# Fitting a minibinder to the mixed surface of RelE

A surface that mixes hydrocarbon, charged side chains and a strand's backbone poses an awkward chemical problem: a binder has to cover the greasy parts without stripping water from polar groups that it cannot satisfy. The target here was such a surface on the mRNA interferase RelE, from the Terrabacteria group.

Target sequence: MNYQINFIPEALTDMKKLDHSVRPQVVKGIQKVSQNPVSIYQGGYGKPLGNKDDSNLTGLFKIKFRGIGIRVVYSVEEKQGVMTIIIVSVRADNQVYQEASKRKSKHNL

The starting design was a 71-residue minibinder that faced RelE with its second and third helices.

Starting sequence: MSKNGKLTEEQEEELYKEIQEIREKLKKAKEKEREKILRAISNLALKILPAKDNKELEEAFFDLADEFESQ

Computed backbone of the complex, before any changes:
Amino acid sequence: MNYQINFIPEALTDMKKLDHSVRPQVVKGIQKVSQNPVSIYQGGYGKPLGNKDDSNLTGLFKIKFRGIGIRVVYSVEEKQGVMTIIIVSVRADNQVYQEASKRKSKHNL
Amino acid sequence: MSKNGKLTEEQEEELYKEIQEIREKLKKAKEKEREKILRAISNLALKILPAKDNKELEEAFFDLADEFESQ
């Protein structure tokens, strides 16, 4: 059950900025999650972003790369089998969720 | 991909060909074909981004990605 992985243009720019040494790990992790990217509450790999206070993060999921401090945010179109990478972020990202929400809205995700 | 993370010459040439084919499609694309092109670019990203020592191929790929975004 491999979902198609799409990158929005801004996420490709994020990948370009990553240190080349960490790109294989990030790509490998995204590909592993793509095997079942739905919520962990549905038995998938997807860790939902908490959307408790009307933030525009509903339906978004995160992948955390512990050893390198990188987080990936993505959305899922389950019926179409598409996993869309919205942001790839380095650590200390107080604004990462604001940016993910902005990108989500821009691309109607 | 070889064991040391480098692409073979055959793999590299095939990826260059794929980049040029997508660029041609992008130049002729209507709005409804844009999603198919993004899928193709994304599939290339998964192959090119983790490869080592492929600076020219990476530059060609990001030139394509920039062209896509500029539309």

All structures and binding outcomes below were computed, and none was measured in the lab. At each step, a script made one or more swaps in the parent sequence, meaning the best design up to that point. Swaps always refer to the binder.

## Step 1: E59D

E59D, in helix 3, was predicted to be neutral. Neither glutamate nor the shorter aspartate kept up any contact with RelE, and the charge stayed the same, so there was probably little for the target to sense. The parent sequence was retained.

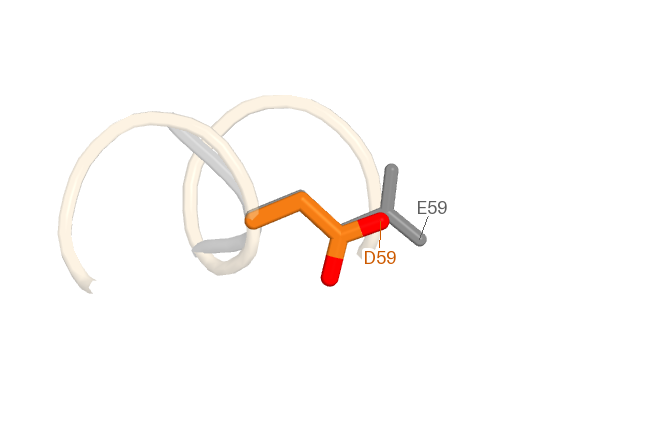
E59D, with no target residue near enough to draw; close-ups show the old side chain in gray, the new one in orange and target residues in blue. These views use one predicted model apiece and draw its polar contacts as dashes; the text goes by what most predictions agree on, which may be fewer bonds.

## Step 2: L38W, L49V and E58L

With L38W and L49V in helix 2 and E58L in helix 3, the modelled interaction got weaker, and the set was dropped. L38 had only grazed target N6 and F7, whereas tryptophan hydrogen-bonded to the F7 backbone and lay against target P9 and L12. V49 still met target M15 and R23. L58, however, gave up glutamate's hydrogen bond to target H20 and its salt bridge with R23.

Elsewhere, binder R39 and S42 gained contacts while N43, A45 and F68 lost theirs. The losses apparently outweighed the gains, though no single swap could be blamed.

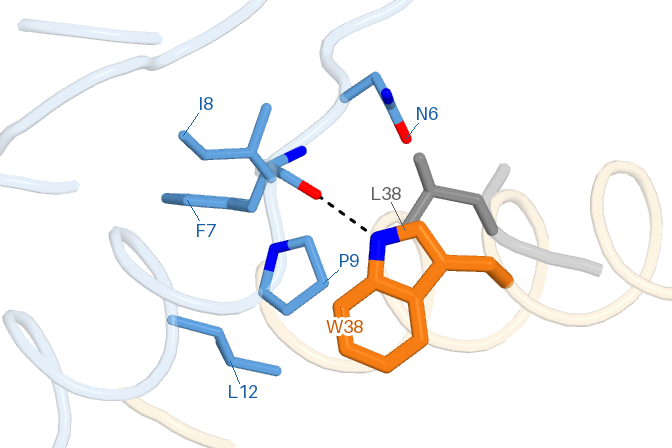
L38W beside target N6, F7, I8, P9 and L12.

## Step 3: L46A, L49F and F62Y

Together, L46A, L49F and F62Y were predicted to be strongly deleterious and were discarded. In the parent sequence, L46 rested on target I5 and F7, L49 on M15 and R23, and F62 on K16. The variant could not be placed reliably on RelE, so its contacts were unknown. Shrinking one helix 2 leucine while enlarging the other may have spoiled the fit.

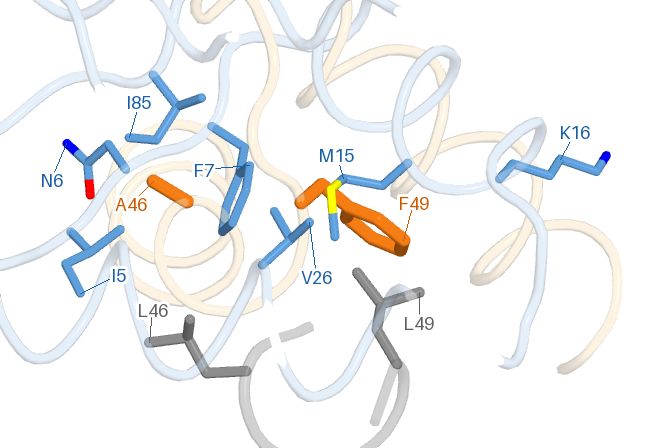
L49F and L46A, overlaid on the parent's pose, near target I5, F7, M15 and K16.

## Step 4: F62E

The helix 3 swap F62E was predicted to diminish binding sharply and was rejected. Like phenylalanine, glutamate lay against target K16, but it formed no salt bridge. A lysine carries a long hydrocarbon stem beneath its charge, and the ring probably covered that stem much better than a carboxylate could. Opposite charges need suitable geometry to pair.

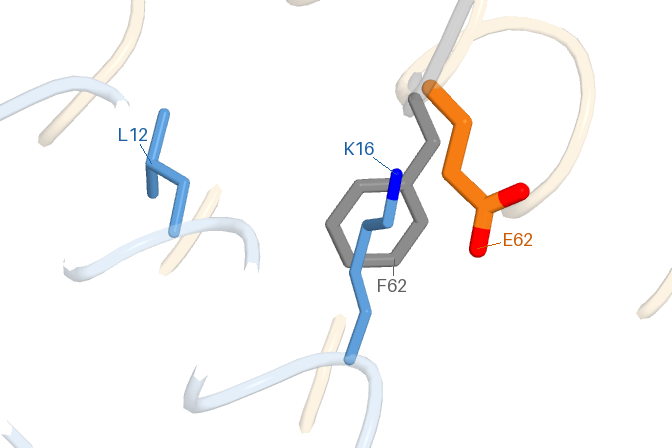
F62E with target L12 and K16.

## Step 5: E58A

E58A weakened the modelled interaction, so the parent sequence stood. Alanine merely brushed target R23, losing both the salt bridge to it and the hydrogen bond to target H20. Binder L49 also slipped off R23. A new salt bridge between binder D66 and target K16 was apparently too little compensation.

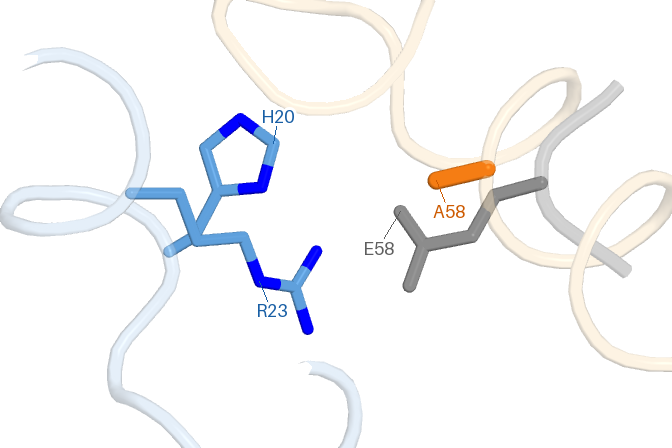
E58A with target H20 and R23.

## Step 6: N43S, F68V and E69Q

The combination of N43S, F68V and E69Q was predicted to be deleterious and was not kept. In helix 2, serine lost asparagine's hydrogen bond to target Q4. Near the end of helix 3, valine no longer reached target P9 as F68 had. Q69 stayed against P9, removed a negative charge near target E10, and hydrogen-bonded to the P9 backbone and target T13. Those attractive features may have been offset by the two shortened side chains, but the effects were not separated.

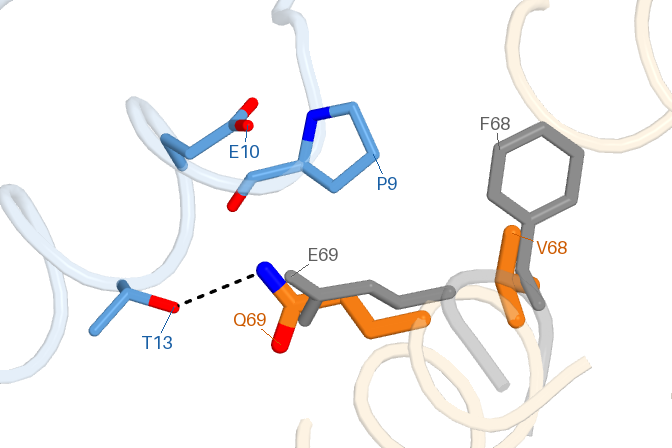
E69Q and F68V near target P9, E10 and T13.

## Step 7: A45Y, L46W and E69L

A45Y, L46W and E69L made the modelled interaction much weaker, and none was carried forward. A45 and L46 had sat against target F7, with L46 also on I5, while E69 had touched target P9. No trustworthy binding arrangement emerged for the variant. Two bulky aromatics side by side in helix 2 plausibly crowded the target strand.

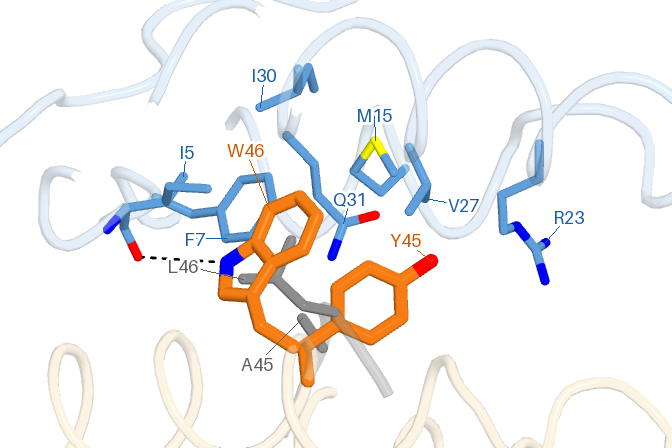
L46W and A45Y among target residues including I5, F7, M15 and V27.

## Step 8: N43H

Predicted binding was essentially unchanged by N43H, and the parent sequence stayed in place. Histidine lost the hydrogen bond to target Q4 and found no lasting contact of its own. This suggested that the bond was worth little, as often happens when water can serve the same polar groups.

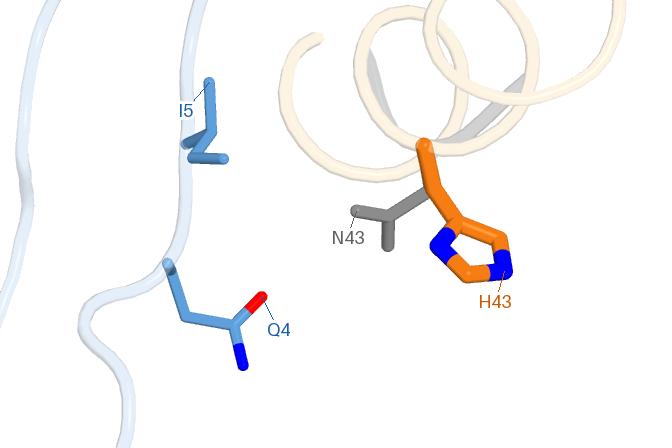
N43H next to target Q4 and I5.

## Step 9: L46D

On its own, L46D was predicted to be severely deleterious and was rejected. Leucine had covered the hydrophobic target residues I5 and F7, and with aspartate the binder had no dependable placement. The likely cause was the loss of that nonpolar cover, together with the cost of taking a carboxylate out of water beside greasy side chains.

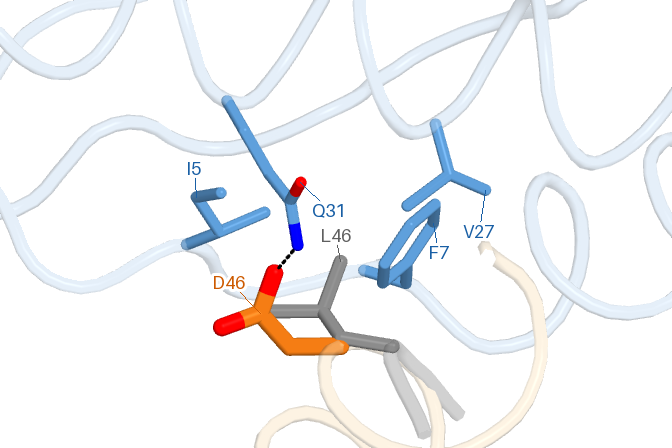
L46D with target I5, F7, V27 and Q31.

## Step 10: E58R

The charge reversal E58R was predicted to diminish binding and was set aside. It replaced the salt bridge to target R23 with a like-charge encounter and removed the contact with target H20. As with alanine, binder L49 left R23 and binder D66 paired with target K16. Binder E69 also gained a hydrogen bond to target T13. Since alanine had fared similarly, poorly compensated contact losses may have mattered more than repulsion.

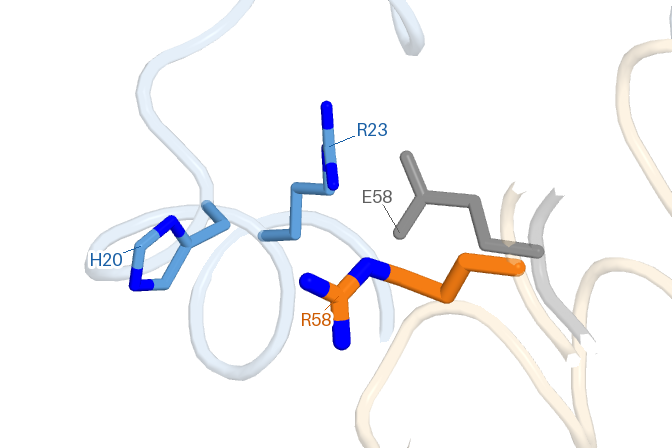
E58R beside target H20 and R23.

## Step 11: K36G, E58V and A65V

K36G, E58V and A65V were together predicted to be beneficial, and this variant became the parent sequence. Position 36 in helix 2 had no persistent target contact before or after. V58 only skimmed target R23, giving up glutamate's polar contacts. Farther along helix 3, V65 settled against target L12, which alanine had scarcely reached.

Binder L38 also gained contact with target P9, F62 with target R23, and D66 formed a salt bridge to target K16, while A45 eased away from target F7. Better nonpolar packing may have paid for the loss of E58. A65V was a plausible contributor, but it was never tested alone, so the credit belonged to the set.

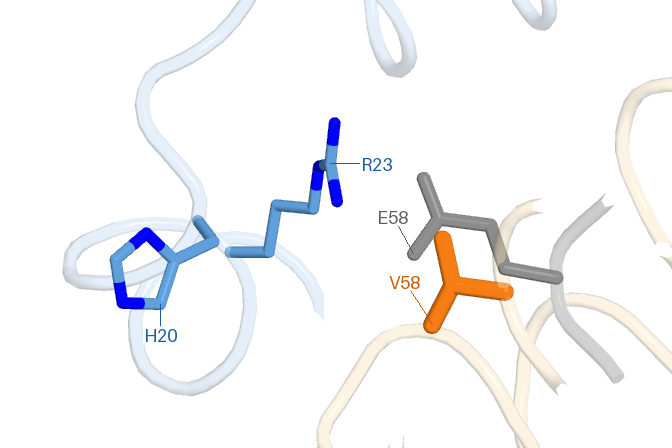
E58V near target H20 and R23.

## Step 12: S42F

The modelled interaction got far weaker with S42F in helix 2, so serine stayed. It had nestled against target N6 and hydrogen-bonded to the F7 backbone. Phenylalanine touched target N6, F7 and L12 but had no hydroxyl for that bond. Binder L38 and E69 both lost target P9, and F62 lost target R23, suggesting that the ring wedged the surfaces apart.

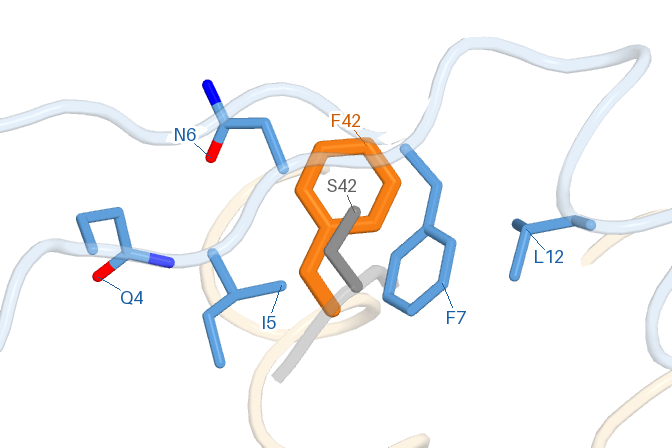
S42F with target Q4, I5, N6, F7 and L12.

## Step 13: E69M

E69M was predicted to be neutral and was not adopted. Methionine leaned on target P9 just as glutamate had, so that contact seemed not to need a charge. The hydrogen bond from binder N43 to target Q4 disappeared, again without evident cost.

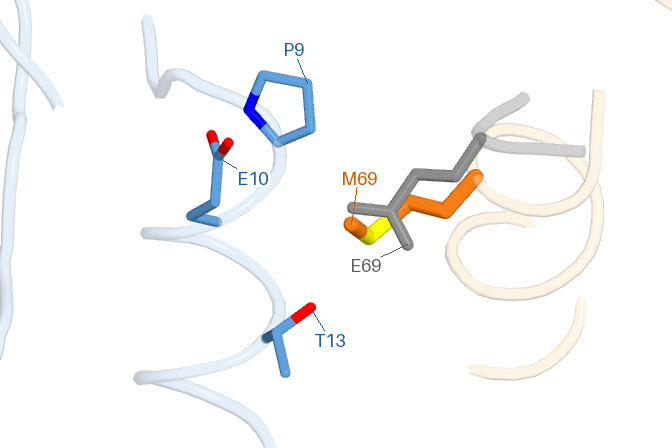
E69M beside target P9, E10 and T13.

## Step 14: R39V, S42A and F68N

R39V, S42A and F68N were predicted to diminish binding greatly and were discarded. The binder shifted on RelE. Positions 39 and 42, formerly beside target N6, now met target H20, and A42 also contacted target R23, including through a backbone hydrogen bond. Serine's bond to target F7 was gone, N68 lost target P9, and binder L46 came off F7. The new contacts looked like a poor substitute for the original hold on the strand.

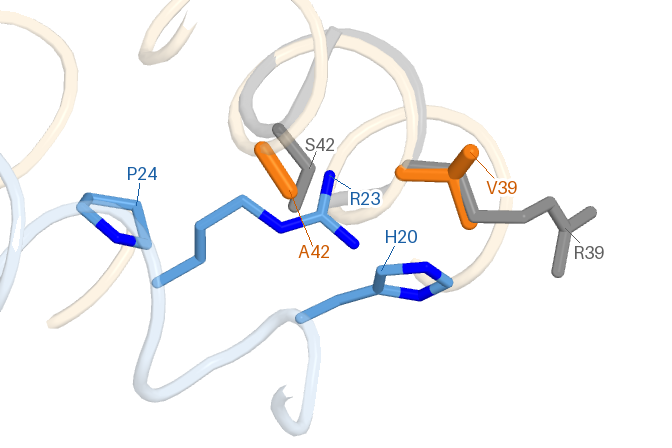
S42A and R39V, with the old binder overlaid on the new pose, near target H20, R23 and P24.

## Step 15: S42K, A45G and L46R

The helix 2 swaps S42K, A45G and L46R were predicted to be highly deleterious, leaving the parent sequence unchanged. All three original residues had faced target F7, A45 only lightly, and the variant yielded no credible complex. Long cationic side chains probably suited neither serine's close approach to the backbone nor leucine's hydrophobic patch, and glycine may have loosened the helix.

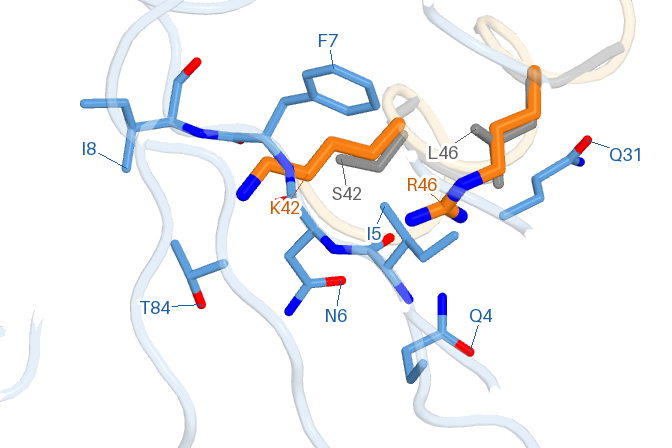
L46R and S42K, overlaid on the parent's pose, with target residues including I5, N6, F7 and Q31.

## Step 16: L38M

L38M left the modelled interaction about as strong as before, and leucine was retained. Methionine kept the contact with target P9 and extended to target L12, while binder N43 lost its bond to target Q4 and F62 left target R23. These changes may simply have cancelled out.

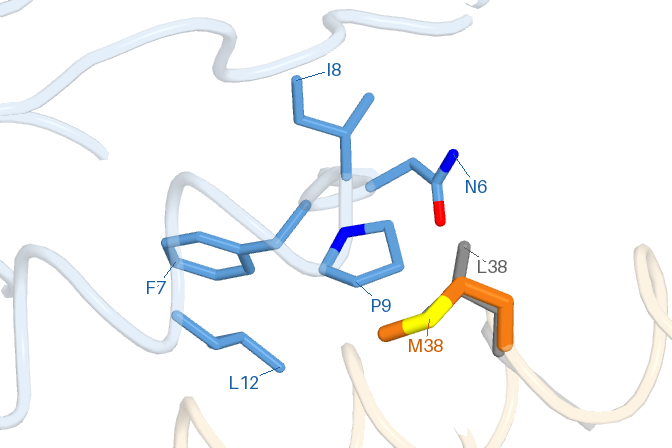
L38M alongside target N6, F7, I8, P9 and L12.

## Step 17: P50G

P50G, in helix 2, was predicted to boost binding and was carried forward. Proline had pressed against target P24 and V27, whereas glycine hardly reached them, so the contacts did not explain the gain. Removing the rigid ring might have let the backbone settle more comfortably, but that remained a guess.

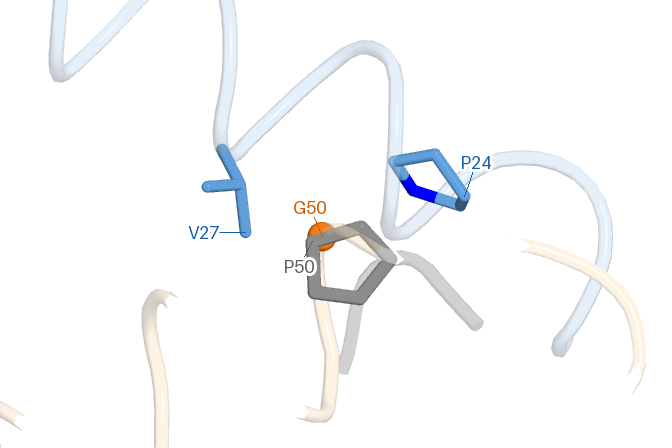
P50G with target P24 and V27.

## The resulting design and what RelE wants

The best design came from step 17 and carried K36G, P50G, E58V and A65V. Its interface was modelled with confidence, and its predicted binding was much stronger than that of the starting design.

Final sequence: MSKNGKLTEEQEEELYKEIQEIREKLKKAKEKEREGILRAISNLALKILGAKDNKELVEAFFDLVDEFESQ

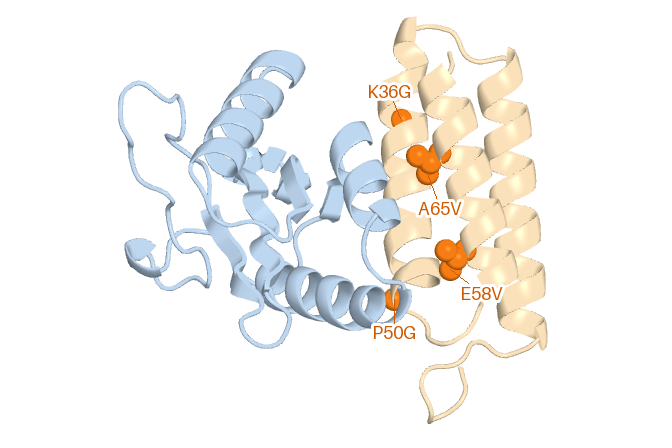
The whole final complex, with RelE in pale blue, the binder in pale orange and side chains that differ from the start as orange spheres.

On helix 2, the predictions favor a close fit to the target strand from I5 to F7. Binder position 42 should be small and able to hydrogen-bond to the F7 backbone, as serine is, and position 46 should be a leucine-like hydrophobe. The best design also kept a small A45 against target F7 and L49 against target M15 and R23, although neither was varied alone.

On helix 3, the predictions favor phenylalanine over an acid at position 62, where the ring ended up against target M15, K16 and R23. Nearby, V65 covered target L12 and D66 paired with K16. Glutamate at 58 appeared worth keeping unless other changes made up for its contacts. Glycine was preferred to proline at 50, while positions 38, 43, 59 and 69 each tolerated a single swap.

The changes to avoid, according to these models, are bulk at 42, charge at 46, an acid at 62, and drastic resizing of several residues around 46 at once.